# Fitting a Minibinder to a Helical Surface of a Rhodococcus Regulator

A hydrophobic patch bordered by charges poses a double problem: a binder must cover the nonpolar center while giving the charged rim partners or access to water. The target, a bacterial transcriptional regulator family protein from Rhodococcus, presents such a patch on its helices.

Target sequence: MSLYRDSADRVVAPLLRELHLVTGHVVHLGILDGKDVLYLEKVGGAAAPHLRTRVGTRIPARSSTIGKALLTAAPRPGVSFGTCVTGFGCIGARVGSLGGAEVGLSVSGPMDRLKFDQRHAAPVRMAAAAIAHYFDLTGAAGPRT

Starting minibinder, 63 residues: SIEKFKEKLVRAIKNSPKDDDSAAFEVMLEHVSLFAGNIELLAKGFRELFELYGKVISEKKAQ

Nothing here has been assayed; all structures and effects on binding are a model's predictions.

Binder helix 2 lies along target Arg125, Met126 and His133, while helix 3 runs past target Pro14, Leu15, Glu18 and Val22 toward Arg119. Every mutation is made in the binder, and each variant is built on and compared with the working design, the best so far.

## The two contact helices

Given Ala43Ile, the model expects diminished binding. On helix 3, alanine touches target Pro14 and Leu15, whereas isoleucine keeps only Pro14, and binder Arg47 loses target Leu21. The branched side chain may fit less easily here, and the starting design stays.

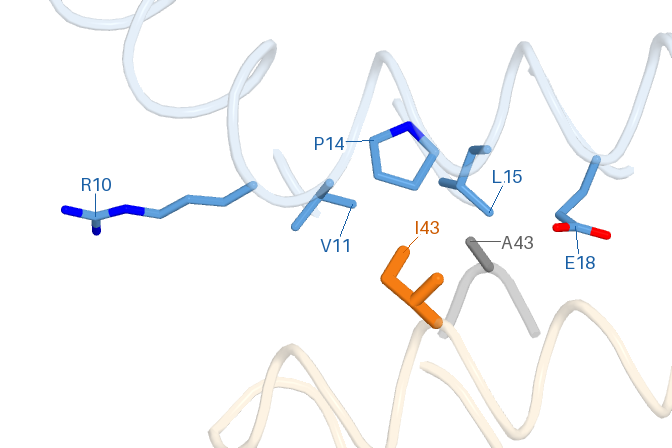
Ala43Ile near target Pro14, Leu15 and Glu18, with the old side chain gray, the new one orange and target residues blue. These views use one predicted model apiece and draw its polar contacts as dashes; a bond that most other predictions lack is treated as absent in the text.

Relative to the working design, Phe25Ile makes the predicted interaction far stronger. On helix 2, phenylalanine spans target Arg125, Met126 and Ala129, while isoleucine meets only Met126. However, binder Asp19, Asp21 and Ala36 gain contact with target Gln118, Arg125 and Tyr134, respectively, suggesting that the smaller residue lets the binder settle. Phe25Ile is carried forward.

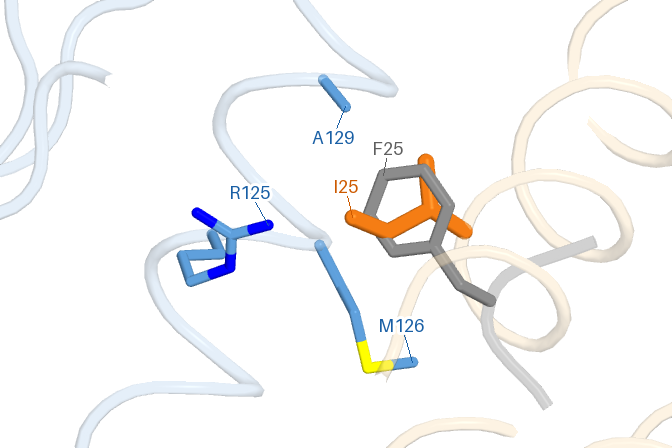
Phe25Ile beside target Arg125, Met126 and Ala129.

Variant Asp21Ser/Tyr53Phe is predicted to lower affinity sharply. Neutral serine cannot keep the aspartate's salt bridge to target Arg125, whereas either ring at binder position 53 rests against target Ala122 and Met126. The lost charge pair is the likelier cause, though the mutations are not separated. Neither is kept.

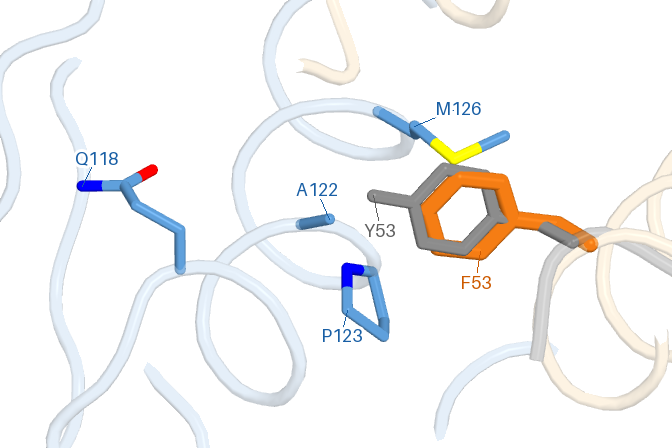
Tyr53Phe near target Ala122, Pro123 and Met126.

With Ser33His/Phe46Lys, expected binding is greatly diminished. Binder Ser33 originally hydrogen-bonds to target His133, and Phe46 covers target Leu15, Ala127 and Ala130. The model cannot place this variant reliably, so its contacts are unknown, although burying lysine among nonpolar residues would plausibly be costly. The pair is dropped.

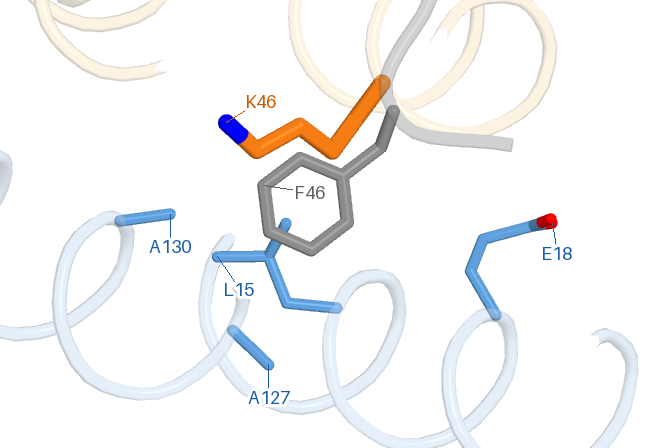
Phe46Lys with target Leu15, Glu18, Ala127 and Ala130.

Ile25Tyr/Ile39Glu makes the modelled interaction far weaker than the working design's. Tyrosine retains target Met126 and hydrogen-bonds to Arg125. Early in helix 3, glutamate gives up isoleucine's contacts with target Pro14 and Leu15, forming a salt bridge to Arg10 and a hydrogen bond to Tyr134. These bonds may not repay the cost of stripping water from polar groups, and both mutations are set aside.

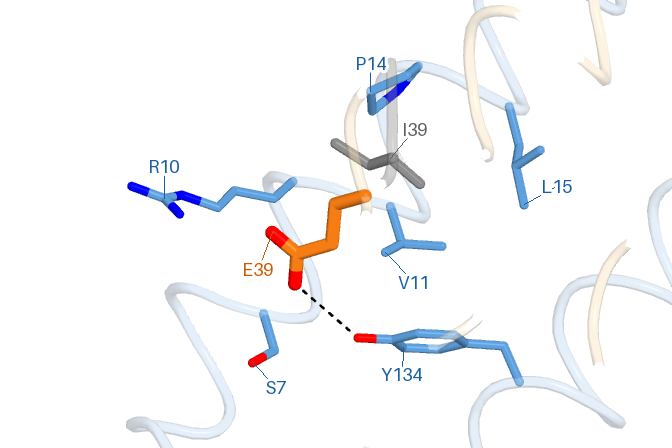
Ile39Glu among target Arg10, Val11, Pro14, Leu15 and Tyr134.

Variant Ile25Tyr/Phe50Tyr is computed to be strongly affinity-lowering. Binder Tyr25 again bonds to target Arg125. Binder Tyr50 hydrogen-bonds to the backbone of target Met126 and Ala127 but loses phenylalanine's contacts with Leu19 and Val22. Either bulk at position 25 or a hydroxyl in the nonpolar center could be responsible. Neither mutation is retained.

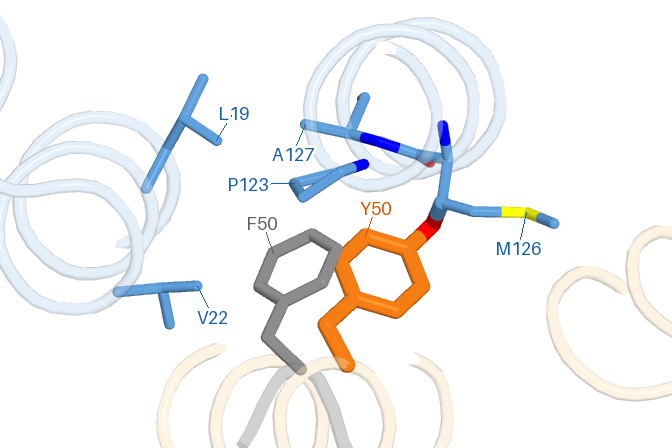
Phe50Tyr among target Leu19, Val22, Met126 and Ala127.

## Around target Leu15, His133 and Tyr134

Given Leu29Gln/Leu42Ser, the model expects reduced binding. On helix 2, glutamine loses target Ala129 but stays against His133, with a backbone hydrogen bond. On helix 3, serine only grazes target Leu15, where leucine meets both Leu15 and Tyr134. Lost hydrophobic cover is a reasonable explanation, and the working design stands.

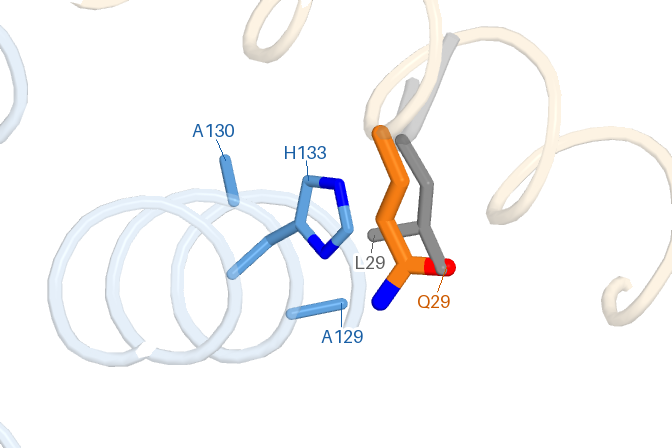
Leu29Gln beside target Ala129, Ala130 and His133.

Relative to the working design, which now carries Ile25, Ala43Ile makes the predicted interaction far weaker. Both side chains touch target Pro14, but binder Asp19, Ile25 and Val32 lose target Gln118, Met126 and Tyr134, respectively. Such distant losses suggest that the added bulk shifts the whole binder. This variant is discarded.

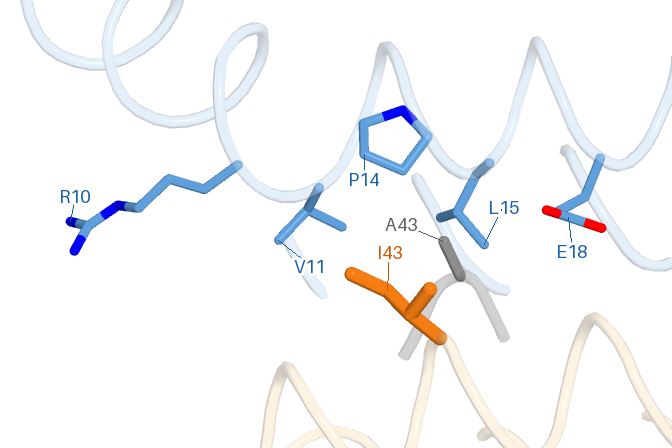
Ala43Ile near target Val11, Pro14, Leu15 and Glu18.

Variant Leu29Asn is predicted to leave affinity about the same. Like glutamine, asparagine gives up target Ala129 and keeps His133, with a backbone hydrogen bond. This tolerance of a polar residue points toward Leu42Ser as the costlier half of the earlier pair, without proving it. The binder keeps Leu29.

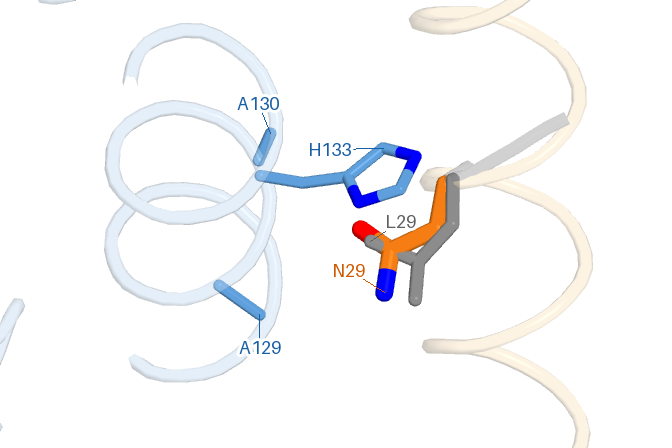
Leu29Asn beside target Ala129, Ala130 and His133.

For Asp19Gln/Ile39Phe, the model expects much poorer binding. In the binder's loop, glutamine largely loses the aspartate's contact with target Gln118. Phenylalanine reaches only target Pro14, whereas isoleucine also meets Val11, Leu15 and Tyr134, so a rigid ring may be an awkward shape here. Neither mutation is adopted.

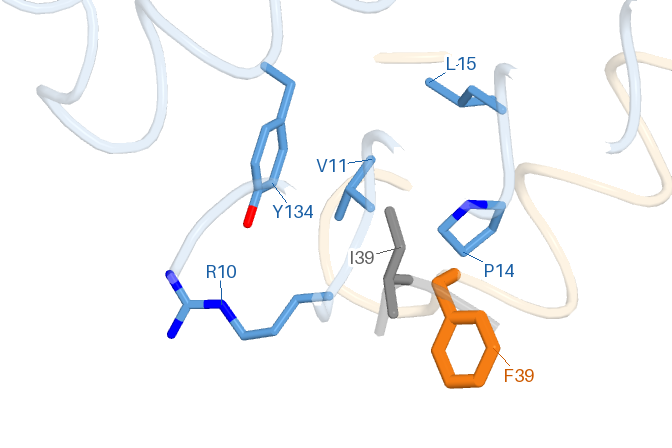
Ile39Phe among target Val11, Pro14, Leu15 and Tyr134.

## Helix 3 and the charged rim

Compared with the working design, Ala43Ile/Gly54Ile makes the computed interaction far stronger. Binder Ile43 adds target Glu18 to its Pro14 contact. Binder Ile54 bridges target Val22 and Pro123, where glycine has no stable contact. Since Ala43Ile alone is unfavorable in the same background, the gain appears to depend on Gly54Ile, which adds nonpolar surface and may also steady the helix. Both mutations are carried forward.

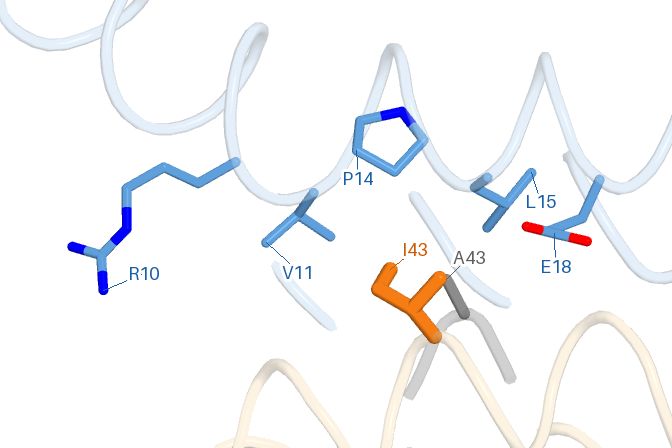
Ala43Ile with target Arg10, Pro14, Leu15 and Glu18.

Variant Leu49Trp/Ser58Asp is modelled as affinity-lowering. Tryptophan lies against target Met126, which leucine hardly reaches, and aspartate replaces a hydrogen bond to target Arg119 with a salt bridge. Yet binder Ile43, Tyr53 and Ile54 lose target Glu18, Pro123 and Val22, respectively, so local gains may disturb the helix's overall fit. The pair is dropped.

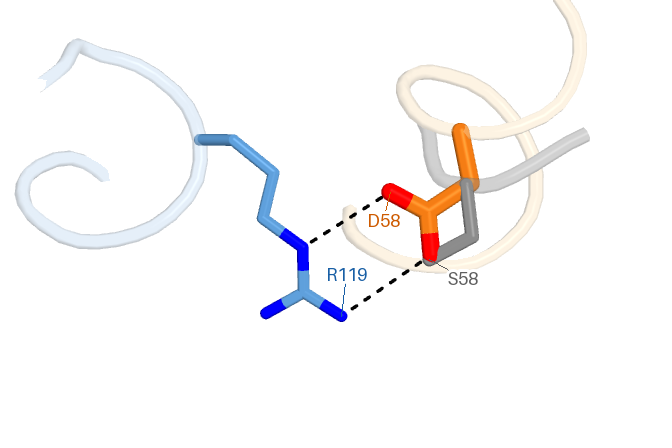
Ser58Asp beside target Arg119.

Given Asp21Ala/Ile43Arg, expected binding falls steeply. Arginine forms a salt bridge with target Glu18 but loses Pro14. Alanine removes the bridge to target Arg125 and most contact with Gln118 and Ala122. One charge pair apparently does not replace the other, and the binder keeps Asp21 and Ile43.

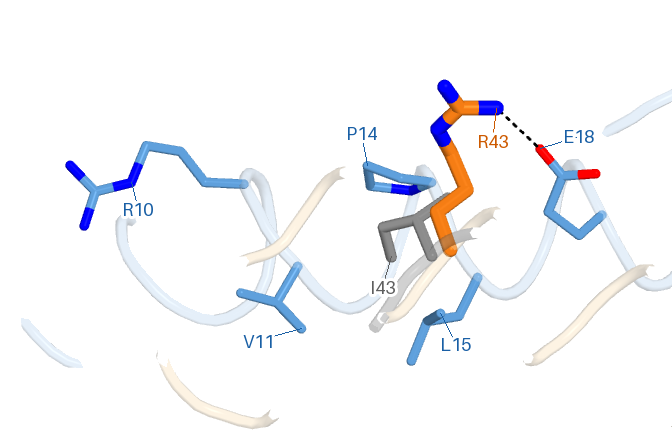
Ile43Arg near target Pro14, Leu15 and Glu18.

Relative to the working design, Glu51Leu makes the predicted interaction neither clearly stronger nor weaker. Both side chains touch target Val22, presumably through their aliphatic carbons, so leucine may have little to add. Binder Glu51 remains.

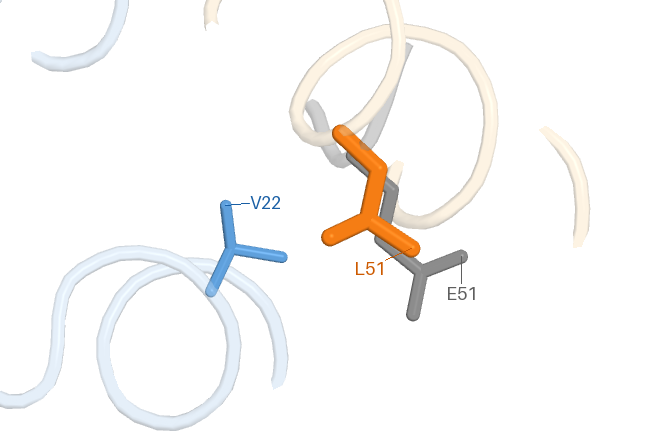
Glu51Leu beside target Val22.

## Helix 2, the adjoining loop and the central patch

Variant Val32Leu is predicted to be strongly affinity-lowering. On helix 2, valine fits against target Ala130, His133 and Tyr134. Leucine loses Tyr134, while binder Met28 loses target Ala130 and binder Ala36 loses target Tyr134. One extra carbon and a different branch point seem enough to disrupt a close fit, and valine stays.

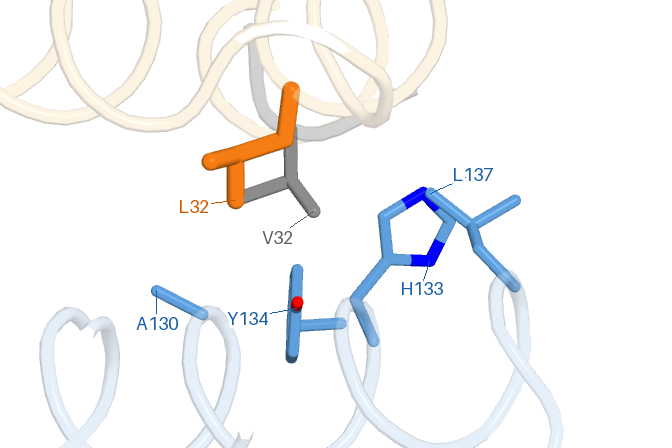
Val32Leu among target Ala130, His133, Tyr134 and Leu137.

With Asp20Leu/Ala36Met, the model expects diminished binding. Both positions lie in binder loops. Aspartate only brushes target Gln118, and leucine finds no lasting partner, while methionine extends beyond target Tyr134 to Leu137 and Thr138. Lost hydrogen bonds from binder Tyr53 and Ser58 to target Gln118 and Arg119 may outweigh that reach. Neither mutation is kept.

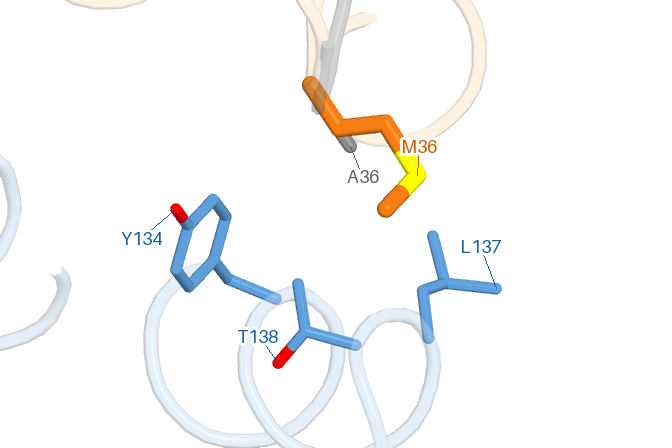
Ala36Met near target Tyr134, Leu137 and Thr138.

Against the working design, Leu34Glu/Phe50Leu makes the modelled interaction stronger. Binder position 34 has no stable target contact with either residue. At position 50, leucine keeps target Leu19, Val22 and Met126 and exchanges Glu18 and Ala127 for Pro123, while binder Phe46 takes up target Ala127. Leucine may fit the center better, and glutamate may suit a solvent-facing position, but their effects are not separated. Both are carried forward.

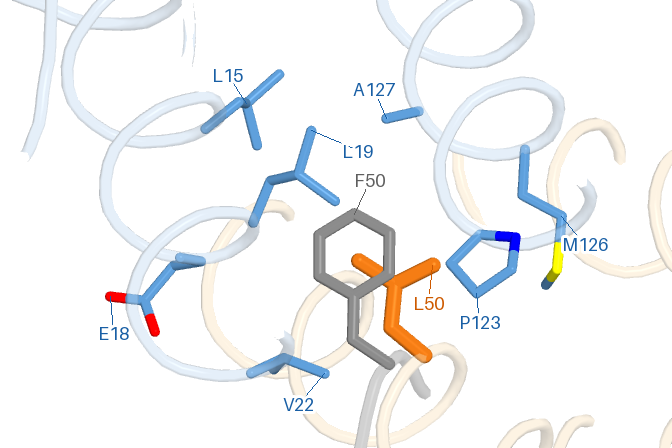
Phe50Leu among target Leu19, Val22, Pro123 and Met126.

## The whole interface

The best design of the series carries Phe25Ile/Leu34Glu/Ala43Ile/Phe50Leu/Gly54Ile. It is predicted to bind far better than the start, with a confidently modelled interface.

Final sequence: SIEKFKEKLVRAIKNSPKDDDSAAIEVMLEHVSEFAGNIELLIKGFRELLELYIKVISEKKAQ

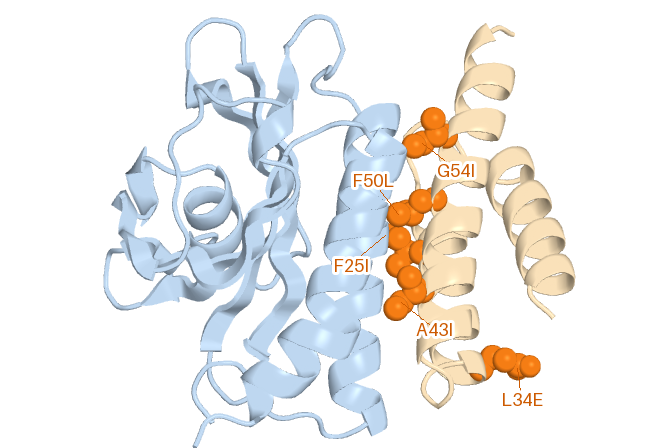
The final complex, with the target pale blue, the binder pale orange and side chains that differ from the start as orange spheres.

The predictions favor a largely aliphatic binding face. On helix 2, binder Ile25, Met28 and Val32 follow the target from Met126 to Tyr134. On helix 3, binder Phe46, Leu50 and Ile54 cover target Leu15, Leu19, Val22 and Pro123, flanked by binder Ile39, Leu42 and Tyr53. Isoleucine at position 43 appears in a favored design only alongside Ile54. At the rim, binder Asp21 and Arg47 pair with target Arg125 and Glu18, and binder Ser33 hydrogen-bonds to target His133. Binder positions 29 and 51 tolerate some change in polarity.

The predictions disfavor a ring at binder position 25 and leucine at 32. Less certainly, because the mutations come in pairs, they disfavor removing the carboxylate at 21, placing a ring at 39, or introducing polar groups at 39, 42, 46 and 50. Above all, they favor side chains sized so that both helices can rest on the target together.